Engineer: The target is an RBR-type E3 ubiquitin transferase.

Target sequence: MLTAISCILPMALVSHSVAKLILVNFHWQVAEILDRYKSNSAQLLVEARVQPNPLKHVPTAHPPHHCAVCMQFVRKENLLSLACQHQFCRSCWEQHCSVLVKDGVGVGVSCMAQDCPLRTPEDFVFPLLPNEELRDKYRRYLFRDYVESHYQLQLCPGADCPMVIQVQEPRARRVQCNRCNEVFW

Starting minibinder: GRSFDDIFLEFLPRNFGEEEDDGEIVPIPWRDASELLDIAIEIILRNDGDREASRREMEEAIREFARNR

A model of the two together, with the target as the first chain:
Amino acid sequence: MLTAISCILPMALVSHSVAKLILVNFHWQVAEILDRYKSNSAQLLVEARVQPNPLKHVPTAHPPHHCAVCMQFVRKENLLSLACQHQFCRSCWEQHCSVLVKDGVGVGVSCMAQDCPLRTPEDFVFPLLPNEELRDKYRRYLFRDYVESHYQLQLCPGADCPMVIQVQEPRARRVQCNRCNEVFW
Amino acid sequence: GRSFDDIFLEFLPRNFGEEEDDGEIVPIPWRDASELLDIAIEIILRNDGDREASRREMEEAIREFARNR
Repeated sequence: MLTAISCILPMALVSHSVAKLILVNFHWQVAEILDRYKSNSAQLLVEARVQPNPLKHVPTAHPPHHCAVCMQFVRKENLLSLACQHQFCRSCWEQHCSVLVKDGVGVGVSCMAQDCPLRTPEDFVFPLLPNEELRDKYRRYLFRDYVESHYQLQLCPGADCPMVIQVQEPRARRVQCNRCNEVFW
Repeated sequence: GRSFDDIFLEFLPRNFGEEEDDGEIVPIPWRDASELLDIAIEIILRNDGDREASRREMEEAIREFARNR
């Protein structure tokens, strides 16, 4: 009875960025996440693509001090990796994250290594983005993921409209956004 | 047994928008909702996943956020 409690990392030690990865991976189903965490927090982190599966993890095969994407010699302090330890230079990470965020991939930006399932947490991605506009796109895509998981919420379809609509009733009604005057259901 | 979503969604329209008498849908800025979502995540983490303690703290946080808009 006590072994599950003694093996569980306290949730207060889970970073906000890691929590978002877990939430996205499990479609914001907090009750299920909490139950899984209490049963086996280490396994939850593997399933959420935060930590590598120790039984399946393949270490990097490229030479030390080199980025596996650009193959340039890079000082060790300028190589970045997730828990999988697939190392790439900051410049390659910056381009990878920026291109994907521009293309609408927010919280789903993954490790650049082939067949690596790990996903980048927010506190890894934000310093790599070149400007606040891209950070805002990332934030909006994360919030869109929450909205798409909840029938009660809809983002206003108006171009560049900042509004989200919360439906008070499950019945569909014609609505008009009070900001951009867009009409939708 | 209420979910995180029940807590979050229950208080969102009451503190940000004007409700019409007929229960009209009220738009909310997504940035405000997103900031509250971040606060809710932090509250749950701080309370080690305790949903009732998190509910109480979230109710206070939403009222404070609405006062400062």

All structures and binding outcomes here are computed predictions, not laboratory measurements.

What does L37F do in the binder's second helix?

Analyst: Predicted affinity falls. Leucine rests against target W28 and Y146, and phenylalanine also reaches F143. The ring may fit less comfortably among these aromatics despite the added contact. The starting design remains the parent sequence, which is replaced only when a variant improves on it.

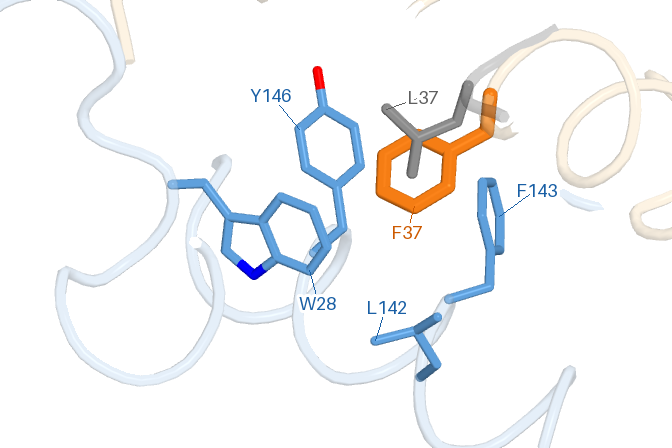
Binder L37F beside target W28, F143 and Y146, with the old side chain gray, the new one orange and target residues blue. The close-ups each come from a single predicted structure, whose polar contacts are dashed; some don't hold up in repeat predictions, and the text doesn't count them.

Engineer: And D5Q, in the binder's opening loop?

Analyst: Predicted affinity holds about level, so D5 stays. Aspartate hydrogen-bonds to target H150. Glutamine still touches H150 but bonds to the backbone of target W28 instead, plausibly an even trade.

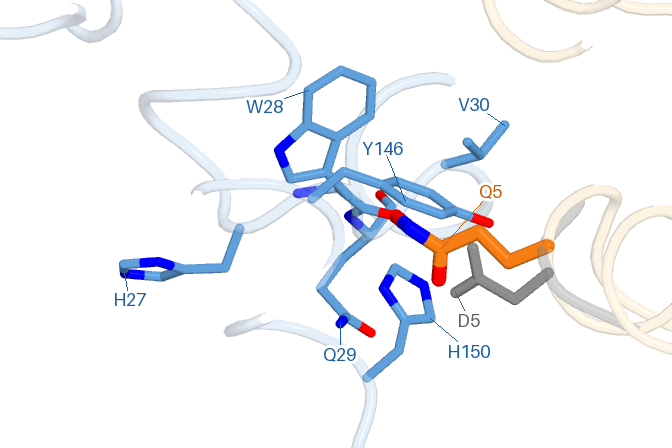
Binder D5Q with target W28 and H150.

Engineer: What about P27Q, in the binder's strand?

Analyst: Predicted affinity rises, and Q27 enters the parent sequence. Proline lies against target M163, I165 and N178. Glutamine exchanges M163 for C177 and hydrogen-bonds to the target backbone at Q176 and N178. Proline cannot donate hydrogen bonds, so this polar anchoring may explain the gain.

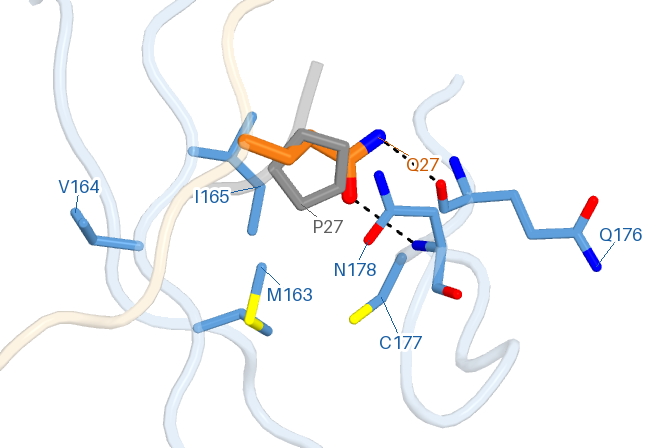
Binder P27Q with target I165, Q176, C177 and N178.

Engineer: How does I25V fare, just before that strand?

Analyst: It makes little difference to predicted affinity, and I25 stays. In this parent sequence, isoleucine contacts target R173, whereas the smaller valine meets V167. Binder V26 gains contact with target Q166, perhaps offsetting the loss of binder E24's bonds to target Q168 and R173.

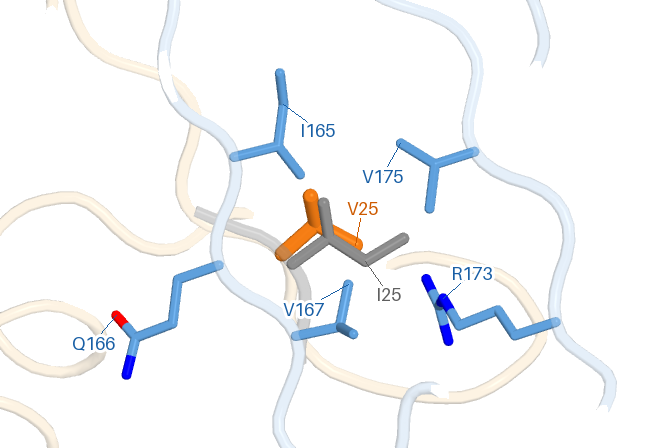
Binder I25V with target V167 and R173.

Engineer: What happens with E20V, earlier in that loop?

Analyst: The change raises predicted affinity and is carried forward. Glutamate has no lasting target contact, and valine only grazes target R173. Binder I25 and V26 settle against target V167 and Q166, while binder E24's bonds and Q27's bond to target Q176 disappear. The benefit may come from a rearranged loop, since valine's own contact explains little.

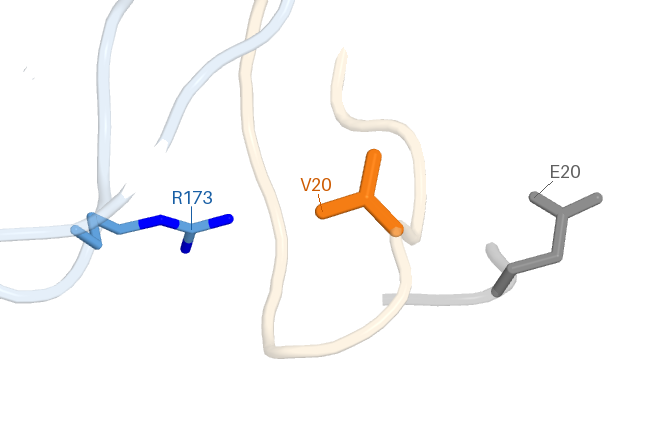
Binder E20V near target R173, with the old binder superimposed on the new pose.

Engineer: What does L37F do in this parent sequence?

Analyst: Predicted affinity falls sharply. Phenylalanine keeps target Y146 and gains F143, but now loses the contact leucine makes with target W28. Falls in both backgrounds suggest that leucine's smaller, branched shape suits this site better.

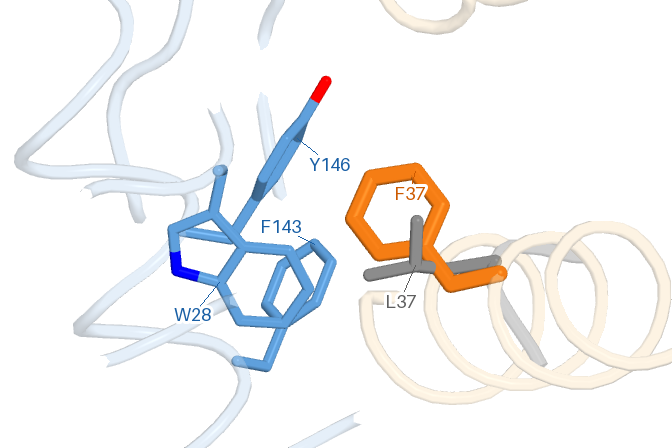
Binder L37F among target W28, F143 and Y146.

Engineer: And D48F, in the loop after the binder's second helix?

Analyst: This variant has lower predicted affinity. Aspartate hydrogen-bonds to the backbone of target M11, which a phenylalanine side chain cannot do. The ring leans on target I8 instead, apparently a poor substitute for that bond.

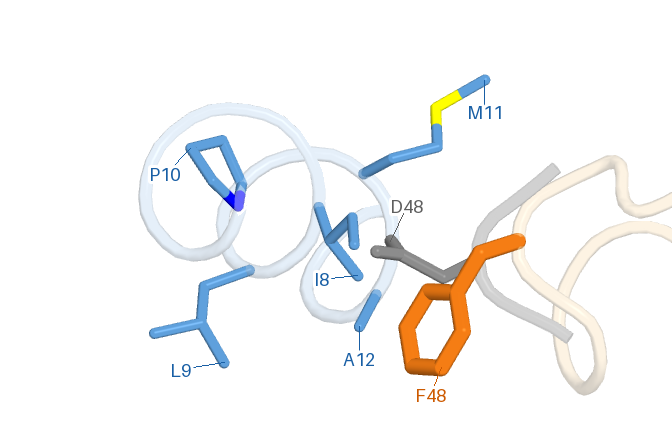
Binder D48F with target I8 and M11.

Engineer: How about reversing a charge in the loop before the binder's strand, with E24R?

Analyst: Predicted affinity drops. Glutamate only skims target Q166, V167 and Q168. Arginine forms a backbone hydrogen bond with Q168, while binder V26 loses contact with target Q166. The new bond does not use arginine's side chain, and the contacts leave the cause of the drop unclear.

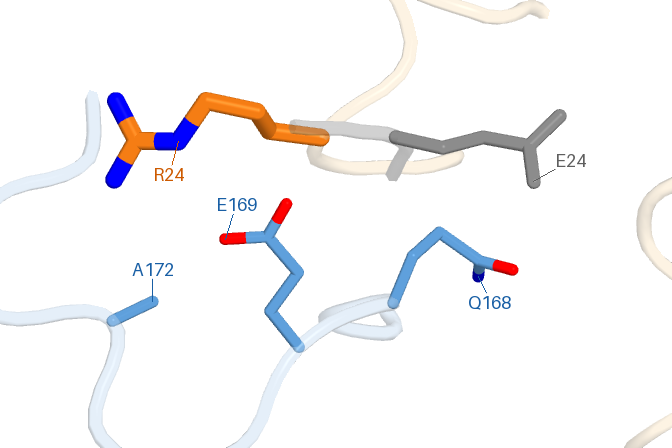
Binder E24R with target Q168, E169 and A172.

Engineer: What comes of R51K, in the binder's third helix?

Analyst: Predicted affinity is essentially unchanged, so R51 remains. Arginine brushes target A31 and L34, and lysine makes no persistent contact. The change preserves the charge and probably has little to disturb.

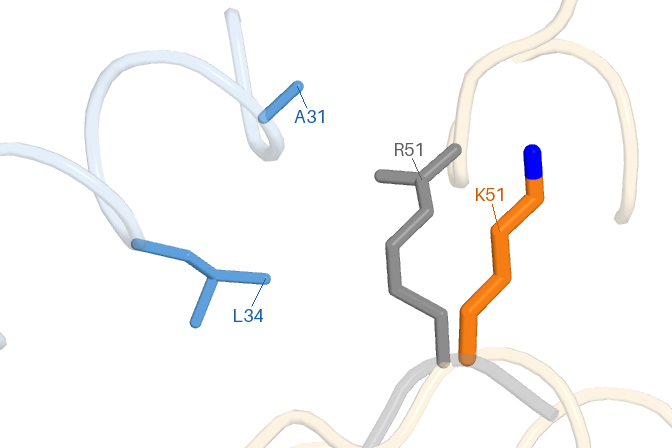
Binder R51K near target A31 and L34.

Engineer: And S34D, in the binder's second helix?

Analyst: It lowers predicted affinity. Both residues touch target F143, and aspartate adds a salt bridge to target R139. Placing a charge beside the aromatic ring may cost more than the bridge returns. Binder I41 also loses contact with target K20.

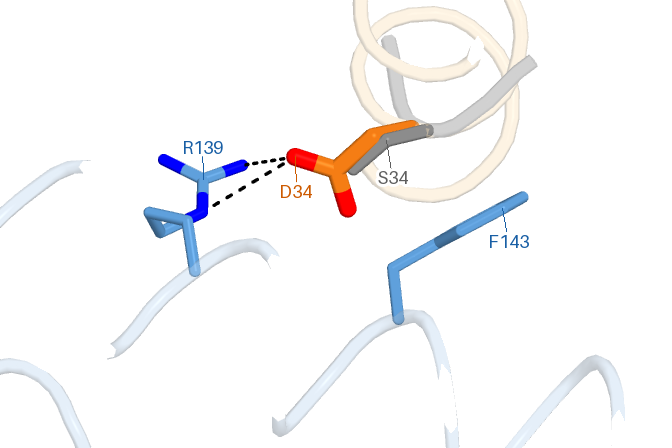
Binder S34D with target R139 and F143.

Engineer: What about the neighboring change, A33S?

Analyst: Predicted affinity falls here too. Alanine and serine both sit against target F143, but serine brings a hydroxyl with no predicted hydrogen bond to the target. This spot seems to prefer a nonpolar side chain.

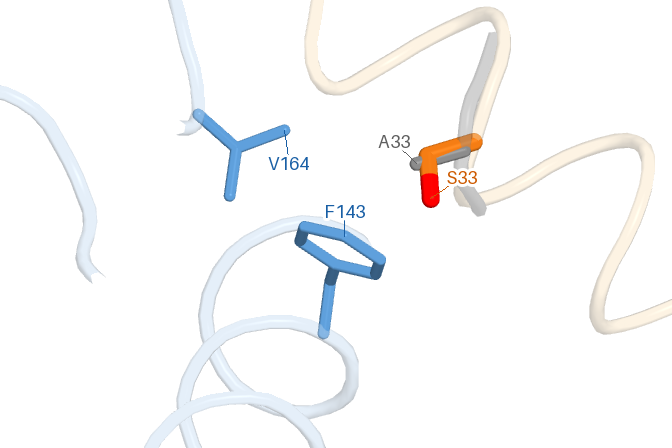
Binder A33S with target F143 and V164.

Engineer: Back on the binder's strand, how does Q27W do?

Analyst: Predicted affinity declines. Tryptophan keeps target I165 and N178 and spreads across M163, V175, Q176, C177 and F184, but loses glutamine's hydrogen bond to the N178 backbone. Since glutamine also beats proline, that bond may matter more than the surface covered.

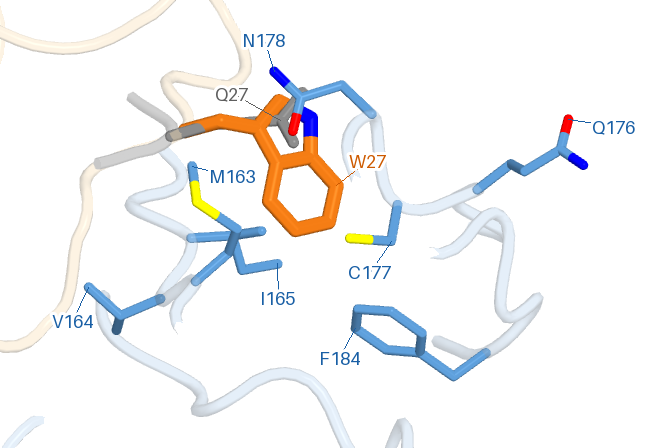
Binder Q27W with target M163, I165, N178 and F184.

Engineer: What does P13L do in the binder's first helix?

Analyst: Predicted affinity rises, and L13 joins the parent sequence. Both residues contact target Q166 and Q168. Elsewhere, binder F4 gains target L34, and binder D5 moves its hydrogen bond from target H150 to the V30 backbone. Leucine suits a helix better than proline and may help seat this end of the binder.

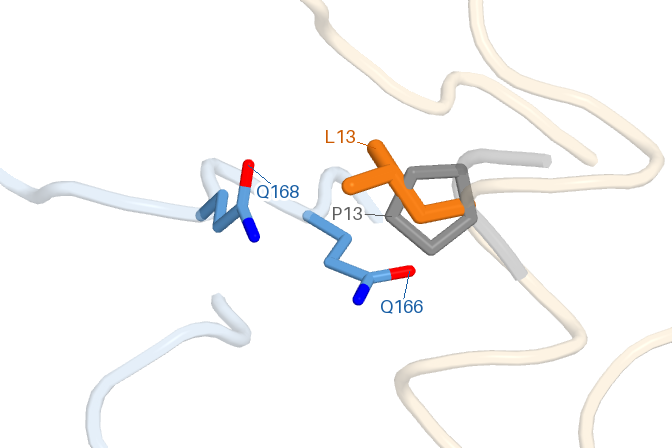
Binder P13L with target Q166 and Q168.

Engineer: And I28Y, in the binder's strand?

Analyst: Predicted affinity goes down. The backbone hydrogen bond to target V164 survives, and tyrosine adds packing against V164 and Q166, plus a hydrogen bond to Q166. However, binder I25 loses target I165, and the contacts just gained by binder F4 and D5 vanish. Accommodating the ring may shift other parts of the interface.

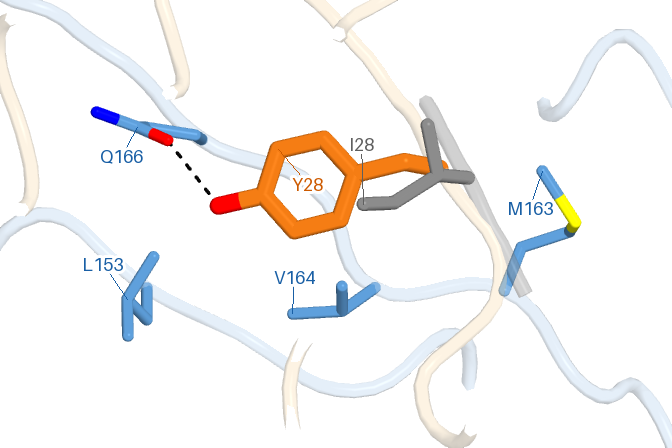
Binder I28Y with target V164 and Q166.

Engineer: How does E24R behave now that the binder has L13?

Analyst: Again, predicted affinity falls. Where glutamate grazes target Q166 and V167, arginine makes a backbone bond with Q168 and touches V175. It also comes near target R174, so charge repulsion could contribute, although that pairing is absent from the earlier E24R variant and cannot explain both.

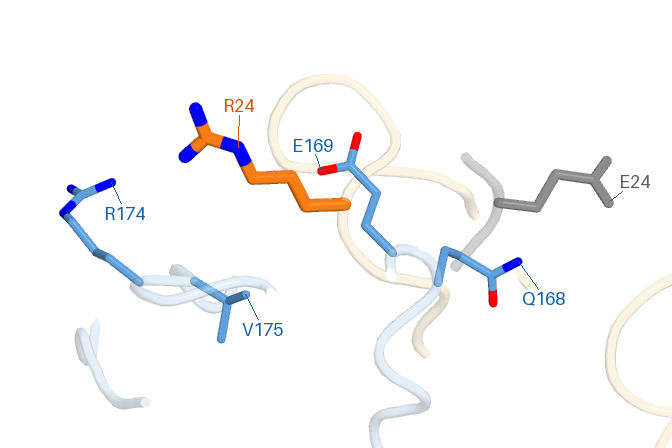
Binder E24R with target Q168, R174 and V175, with the old binder superimposed on the new pose.

Engineer: What about I41V, in the binder's second helix?

Analyst: That reduces predicted affinity. Isoleucine spans target H16, K20, L23 and W28, while valine reaches only H16 and L23. Being a carbon shorter, it probably leaves this site underfilled.

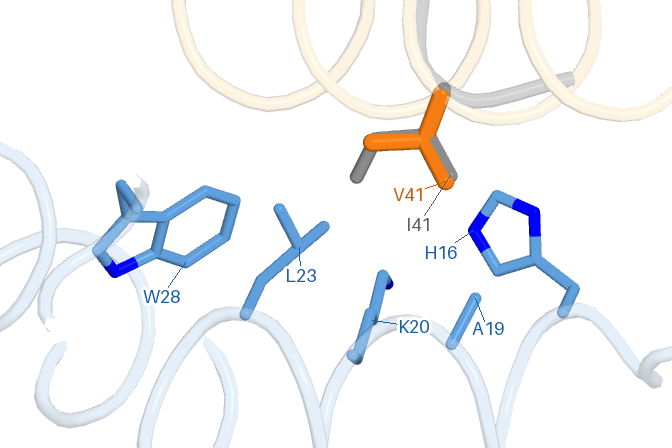
Binder I41V with target H16, K20, L23 and W28.

Engineer: And E59R, in the binder's third helix?

Analyst: Predicted affinity falls, although neither residue makes sustained contact with the target. Distant contacts shift, including the loss of binder F4's contact with target L34, but they offer no direct explanation.

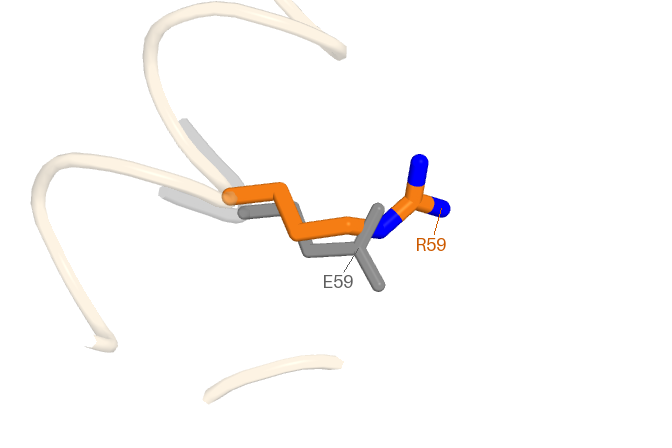
Binder E59R, with no target residue close enough to draw.

Engineer: What happens with L37Y in the binder's second helix?

Analyst: The variant loses predicted affinity. Leucine now contacts target W28, F143 and Y146, and tyrosine gives up F143. As with phenylalanine, a rigid ring seems to fit this aromatic cluster less well than leucine.

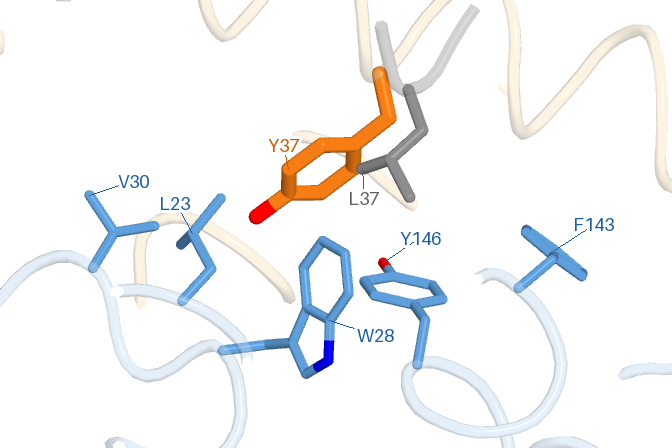
Binder L37Y among target W28, F143 and Y146.

Engineer: Which design comes out best overall?

Analyst: The one carrying P27Q, E20V and P13L. Its predicted affinity is far above that of the starting design, and its interface is modelled with confidence.

Final sequence: GRSFDDIFLEFLLRNFGEEVDDGEIVQIPWRDASELLDIAIEIILRNDGDREASRREMEEAIREFARNR

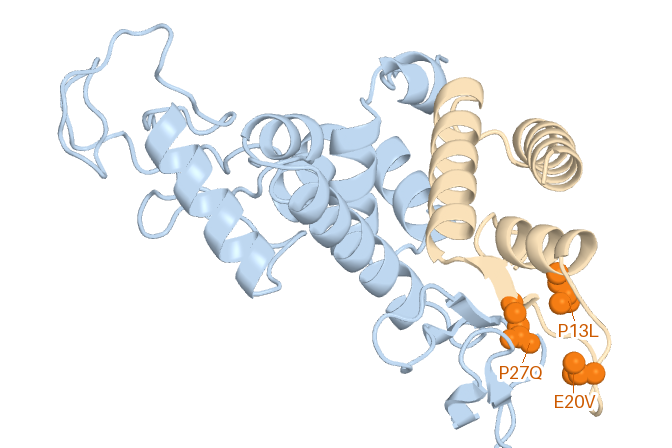
The final complex, with the target pale blue, the binder pale orange and the side chains changed by P13L, E20V and P27Q as orange spheres.

Engineer: What does this target want from a binder?

Analyst: The predictions favor a strand paired with the target's strand, alongside a helix with closely fitted nonpolar side chains. Binder V26 and I28 make backbone hydrogen bonds to target Q166 and V164, and glutamine at binder position 27 bonds to the backbone of target N178.

Along the binder's second helix, they favor alanine at 33 and uncharged serine at 34 against target F143, leucine at 37 in the aromatic cluster, and isoleucine at 41 reaching target K20 and W28. Binder W30 and L45 add packing, and binder R31 and D38 form salt bridges with target D136 and K20, though no variant tests those positions. Elsewhere on the binder, the predictions prefer leucine to proline at 13, valine to glutamate at 20, and a hydrogen-bonding aspartate at 48.

They disfavor the aromatic replacements tried at binder positions 27, 28, 37 and 48, added polarity at 33 or negative charge at 34, a shorter side chain at 41, and arginine at 24 or 59. Shape and well-placed hydrogen bonds appear to count for more here than extra contacts.